The starting design is an 89-residue helical minibinder against S-phase kinase-associated protein 1 (Skp1) from Diptera. It lays its fourth helix along a largely hydrophobic stretch of the target, with helices 1 and 3 adding mostly polar contacts on the flanks.

Target: MPSIKLQSSDGEIFDTDIQVAERFGIIKSLLGDCPEDDENAPVPLPKVNSTILRKVLSWAQHHKDDVEPTEDDDNKDTDEISSWDADFLKVDKSILFGIIAAANYLEIKELLELTCQAVANMIKGKTPQEIRNIFNIRDESTFTRSEEEQA

Starting design: NSEEERRERRRRLIRAAQNAIDRLIEALRNGDEDVDEVEEKLESLKDYADDEDLRRVIKFAIDIIRKGSNKRAREKAIALLVFLLYILQ

Modelled complex:
Amino acid sequence: MPSIKLQSSDGEIFDTDIQVAERFGIIKSLLGDCPEDDENAPVPLPKVNSTILRKVLSWAQHHKDDVEPTEDDDNKDTDEISSWDADFLKVDKSILFGIIAAANYLEIKELLELTCQAVANMIKGKTPQEIRNIFNIRDESTFTRSEEEQA
Amino acid sequence: NSEEERRERRRRLIRAAQNAIDRLIEALRNGDEDVDEVEEKLESLKDYADDEDLRRVIKFAIDIIRKGSNKRAREKAIALLVFLLYILQ
């Protein structure tokens, strides 16, 4: 099988089947533009570390033979997440957001949709304060609050 | 010094973005605003972002809302806004 080398932000090289890598929008665009100078040169992915890239590639490998849904099928996507995808998402919340960031950067629409659904399920019925507590999100005013307490 | 002024301006921008995101999350949960109003507010978040990744997330949220402002679409848009809050901290 033809392959492409993907390089994570921390320098790890992932030998990836082209049909798996082409599910990444940025890779598909790259290969369509100009393949002439490629073959053995790694494609740098400066915004994805090896931990996250390994997760994303495992997902892409598992789903490589899936029929890509059209956007017209979005209403069929309910709260249901397959058992494999559910296991894939059993990660620390920081890893989950890392996967979201990677899916956005790599332009993997299906993965971005899946991870957004997972977050949506976690925040259903939660207040903004509860959401911040769940994800340990601090706004910039937290820094200001600390300054007030010191005064 | 101008470096301290730049840091303070960035902090103010981040606070403004977070406040706008909080209001938008509430608006999406209430369902009172029409699609055009939600889209305009999502577009305005790009004023706080020089980062292509942030702008792409905002575009994705707009695309979701434009397909249909049903409850599932709004919940997904809120999830993207929560992600924006996470990376803005």

Every structure here is predicted, and every verdict on binding is computed from those models, not measured. All swaps are in the binder, and each design is built on, and compared with, the running best.

D53K underperforms the starting design in silico by a wide margin. Asp53, on helix 3, forms a salt bridge with the target's Lys47 and a backbone hydrogen bond to its Asn104. Lysine holds no steady contact, the pose shifts, and the binder's Arg56 loses its polar links too. Putting a positive charge opposite Lys47 is the likely problem.

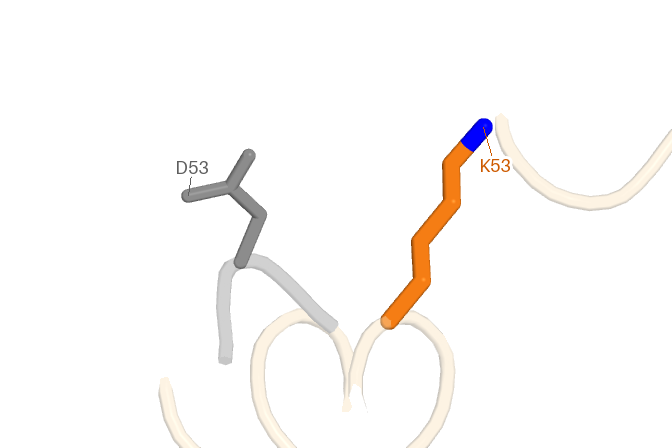
D53K with the old binder laid onto the new pose, old side chain gray and new one orange; target residues, blue in these close-ups, are too distant to draw here. Dashes in these pictures mark polar contacts in a single prediction; the description keeps to bonds found in a majority of the models.

R56Y is predicted to diminish binding sharply. Arg56, a turn further along, hydrogen-bonds to the backbone of the target's Asn104 and pairs with its Glu107. Tyrosine still rests against both but makes neither polar bond, which suggests that bulk alone is not enough here.

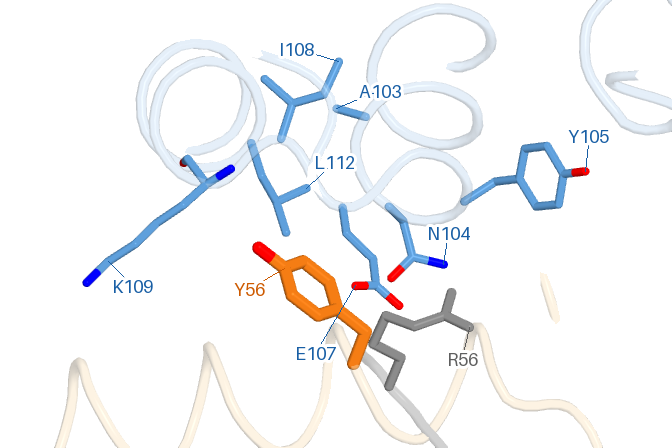
R56Y near the target's Asn104 and Glu107.

D51E leaves predicted binding about the same. Asp51, in a loop, also pairs with the target's Lys47, whereas the longer glutamate finds no steady partner. That salt bridge appears dispensable.

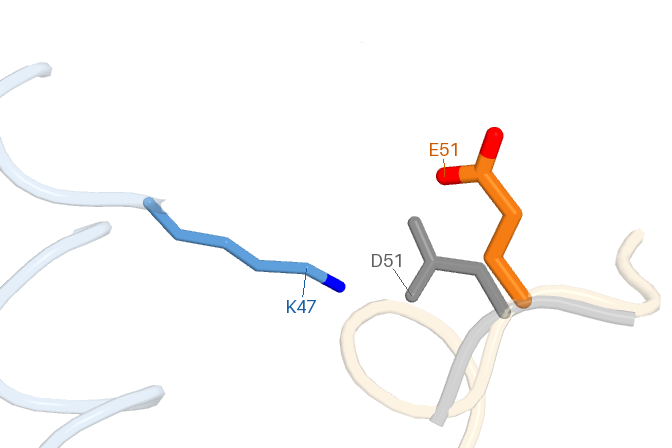
D51E and the target's Lys47.

With F60H, the design is roughly level in silico. Phe60 on helix 3 lies against the target's Lys109 and Leu112, and histidine keeps only Leu112. A smaller, more polar ring seems to be tolerated.

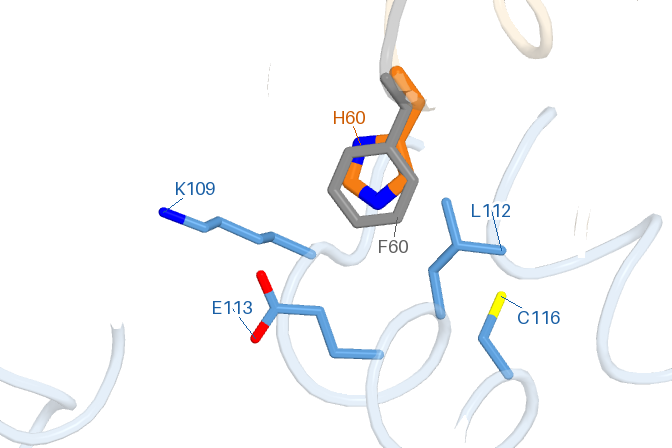
F60H beside the target's Lys109, Leu112 and Glu113.

K67F heavily underperforms in silico. Lys67 on helix 3 only grazes the target's Asp74, yet with phenylalanine there the complex has no reliable predicted arrangement. So slight a contact doesn't explain the loss.

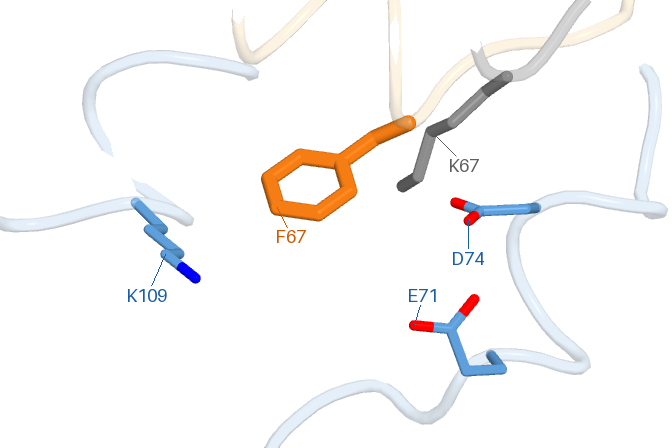
K67F with the target's Glu71, Asp74 and Lys109.

R15T/Y86V makes little difference to predicted binding. On helix 1, threonine skims the target's Glu140 much as arginine does. On helix 4, valine keeps tyrosine's contacts with the target's Phe97 and Ile137, so position 86 may not need an aromatic ring.

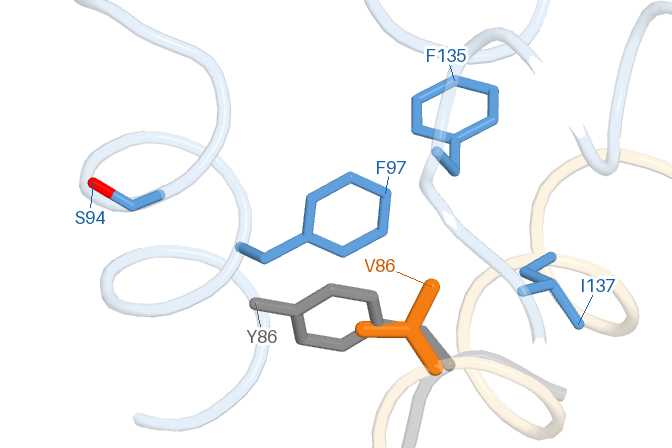
Y86V near the target's Phe97, Phe135 and Ile137.

A large drop in predicted binding follows K76L/F83L, both on helix 4. Lys76 gives up its salt bridge with the target's Glu113, and the leucine meets Cys116 instead. Phe83 covers the target's Phe97, Ile100 and Ala101, while leucine reaches only Phe97. The pose shifts and helix 3 loses contacts with the target's Asn104. Either the lost charge or the thinner packing could be responsible.

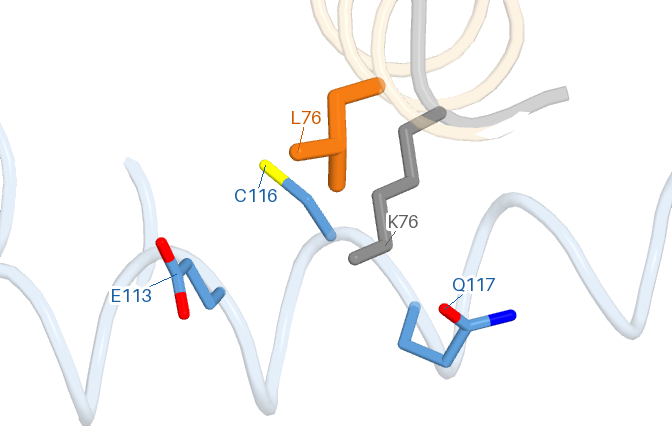
K76L with the target's Glu113, Cys116 and Gln117.

R29E/E75L neither outperforms nor underperforms in silico. Arg29 on helix 1 hydrogen-bonds to the target backbone at Ile123 and Lys126, which glutamate does not. On helix 4, leucine settles against the target's Lys124, which Glu75 only brushes. The pose moves, bringing the binder's Ile25 onto the target's Pro128, so gains and losses may cancel.

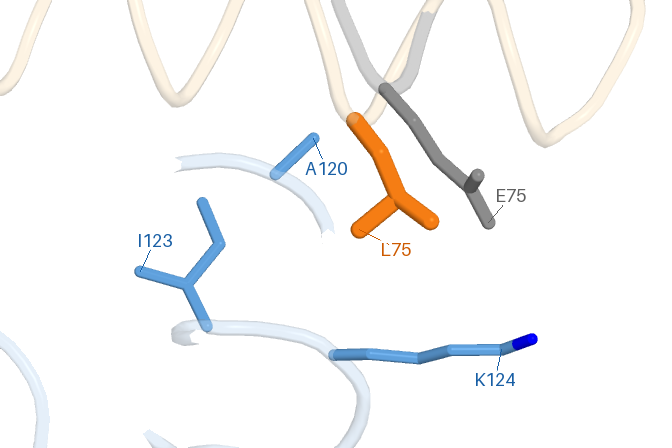
E75L near the target's Ala120, Ile123 and Lys124.

Q18I/D53Y is predicted to diminish binding. Gln18 on helix 1 touches the target's Asp139 and hydrogen-bonds to the Glu140 backbone, whereas isoleucine just grazes Arg132. Tyr53 gains contacts with the target's Ala101 and Tyr105 but loses the Lys47 salt bridge. The swaps can't be separated, though the result fits a preference for an acid at 53.

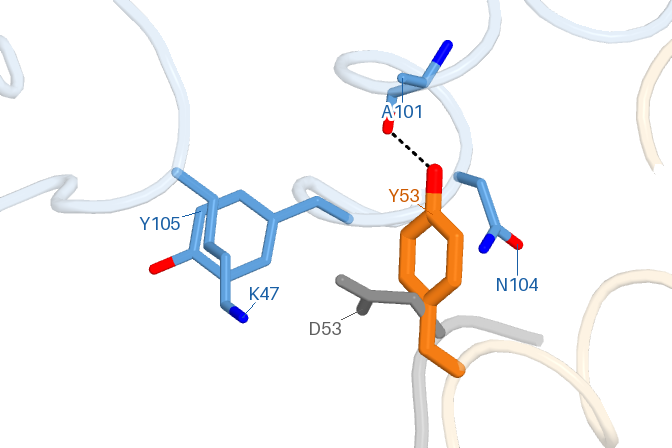
D53Y among the target's Lys47, Ala101, Asn104 and Tyr105.

Predicted binding hardly moves with N19R/V57I. Position 19 on helix 1 has no steady target contact either way, and on helix 3 isoleucine sits against the target's Asn104 just as valine does.

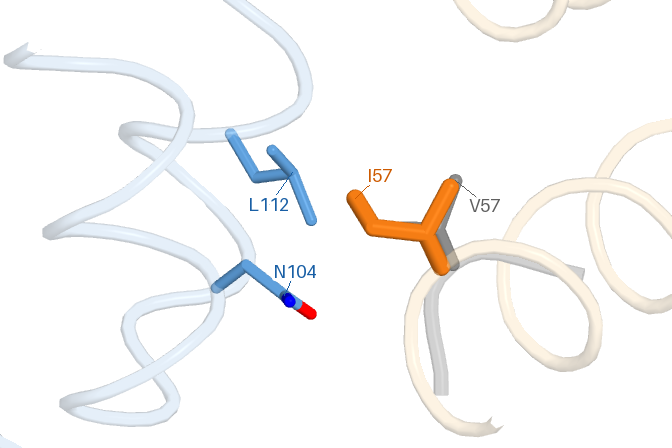
V57I with the target's Asn104 and Leu112.

Q18N/E75L outperforms the starting design in silico and becomes the running best. The shorter Asn18 trades glutamine's contacts for a hydrogen bond to the target's Arg132. Leu75, unlike the glutamate, packs against the target's Ile123 and Lys124. The binder's Ile25 also gains the target's Pro128 and Ile131, while Arg29 loses its hydrogen bonds. Better nonpolar packing plausibly helps, but neither swap is tested alone. Both carry forward.

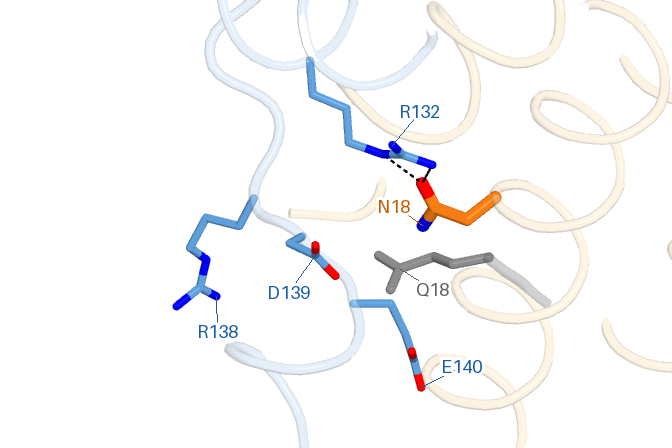
Q18N near the target's Arg132, Asp139 and Glu140.

Against this new running best, R15Q/V57N underperforms badly in silico. Arg15 lies against the target's Glu140 and Val57 against its Asn104, and both replacements hardly reach those partners. Since threonine at 15 and isoleucine at 57 are tolerated in earlier pairs, the polar residue at 57 is the likelier cause, though unproven.

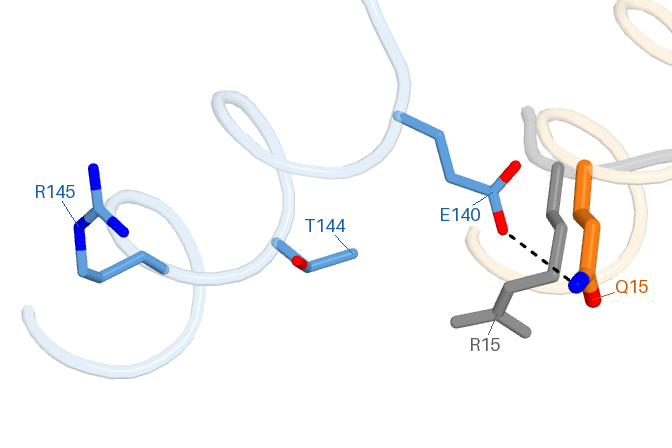
R15Q with the target's Glu140, Thr144 and Arg145.

A79Q is predicted to diminish binding severely. Ala79, midway along helix 4, sits against the target's Val119 and Ala120. With glutamine, no dependable pose emerges, probably because a long polar side chain can't fit where the helices meet so closely.

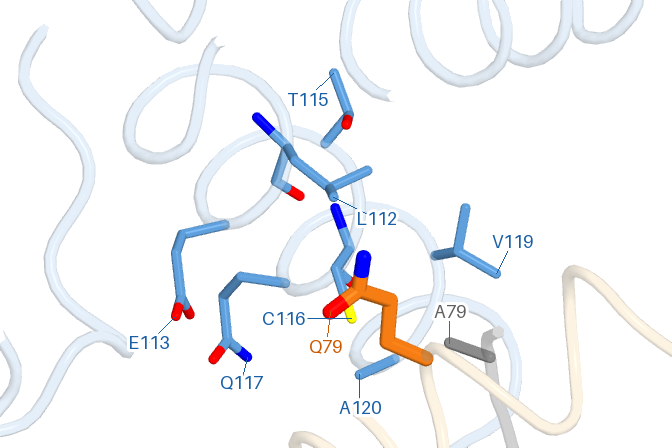
A79Q laid onto the earlier design's pose, near the target's Cys116, Val119 and Ala120.

R72Y/I78L, both on helix 4, underperforms the running best in silico. Arg72 forms a salt bridge with Asp79 in an acidic target loop, while tyrosine merely leans on that loop's Asp77. Leu78 keeps isoleucine's contact with the target's Ile123, but helix 1 loses some packing. The lost charge may matter, though the pair leaves that open.

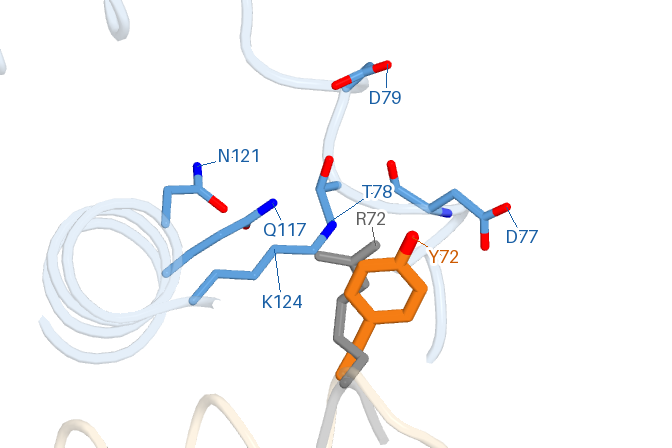
R72Y near the target's Asp77, Thr78 and Asp79.

For K76T/A79V, predicted binding is greatly diminished. Threonine loses Lys76's salt bridge with the target's Glu113 and only skims Cys116. Valine touches more of the target than alanine, adding Cys116 and Ile123, but extra contacts need not mean a better fit. Crowding at 79 and lost charge at 76 would each agree with earlier designs.

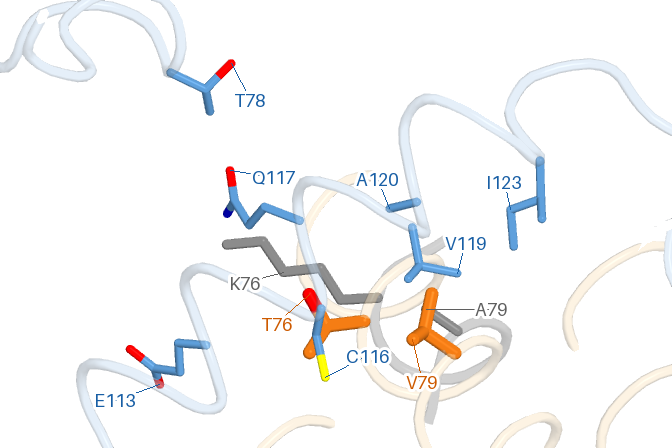
K76T/A79V with the target's Glu113, Cys116, Val119 and Ala120.

I21F is predicted to boost binding and becomes the running best. Ile21 on helix 1 has no steady target contact, whereas phenylalanine reaches the target's Pro128, Ile131 and Arg132. The binder's Asp22 comes off Pro128, but the larger ring apparently more than compensates by covering this patch.

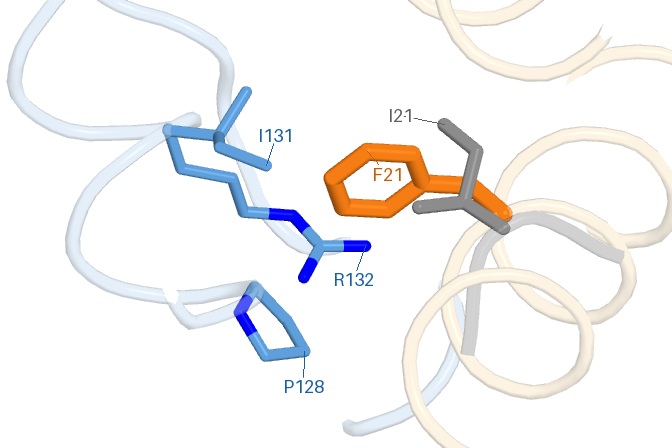
I21F against the target's Pro128, Ile131 and Arg132.

The best design overall is therefore Q18N/I21F/E75L, which outperforms the start in silico and has a confidently predicted interface.

Final design: NSEEERRERRRRLIRAANNAFDRLIEALRNGDEDVDEVEEKLESLKDYADDEDLRRVIKFAIDIIRKGSNKRARLKAIALLVFLLYILQ

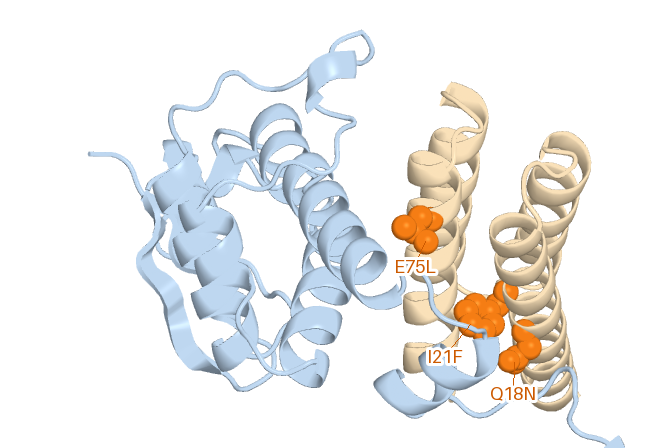
The final complex, target pale blue and binder pale orange, with the Q18N/I21F/E75L side chains as orange spheres.

For this target, the predictions favor a close-fitting nonpolar face on helix 4. That means a small residue at binder position 79 against the target's Val119 and Ala120, probably a full aromatic ring at 83 over its Phe97, Ile100 and Ala101, and perhaps leucine at 75 beside its Ile123. On helix 1, they favor phenylalanine at 21, which joins Ile25 on the target's Pro128 and Ile131, with Asn18 and Asp22 engaging its Arg132.

Around that core, the predictions favor matched charges: an acid at 53 for the target's Lys47, arginine at 56 for its Glu107 and, less certainly, basic residues at 72 and 76 near its acidic loop and Glu113. Position 57 seems best kept aliphatic, while 15, 19, 51, 60 and 86 tolerate the changes made in the level designs. The things to avoid are enlarging 79, reversing the charge at 53, trading salt bridges for bulk and, for reasons the contacts don't reveal, phenylalanine at 67.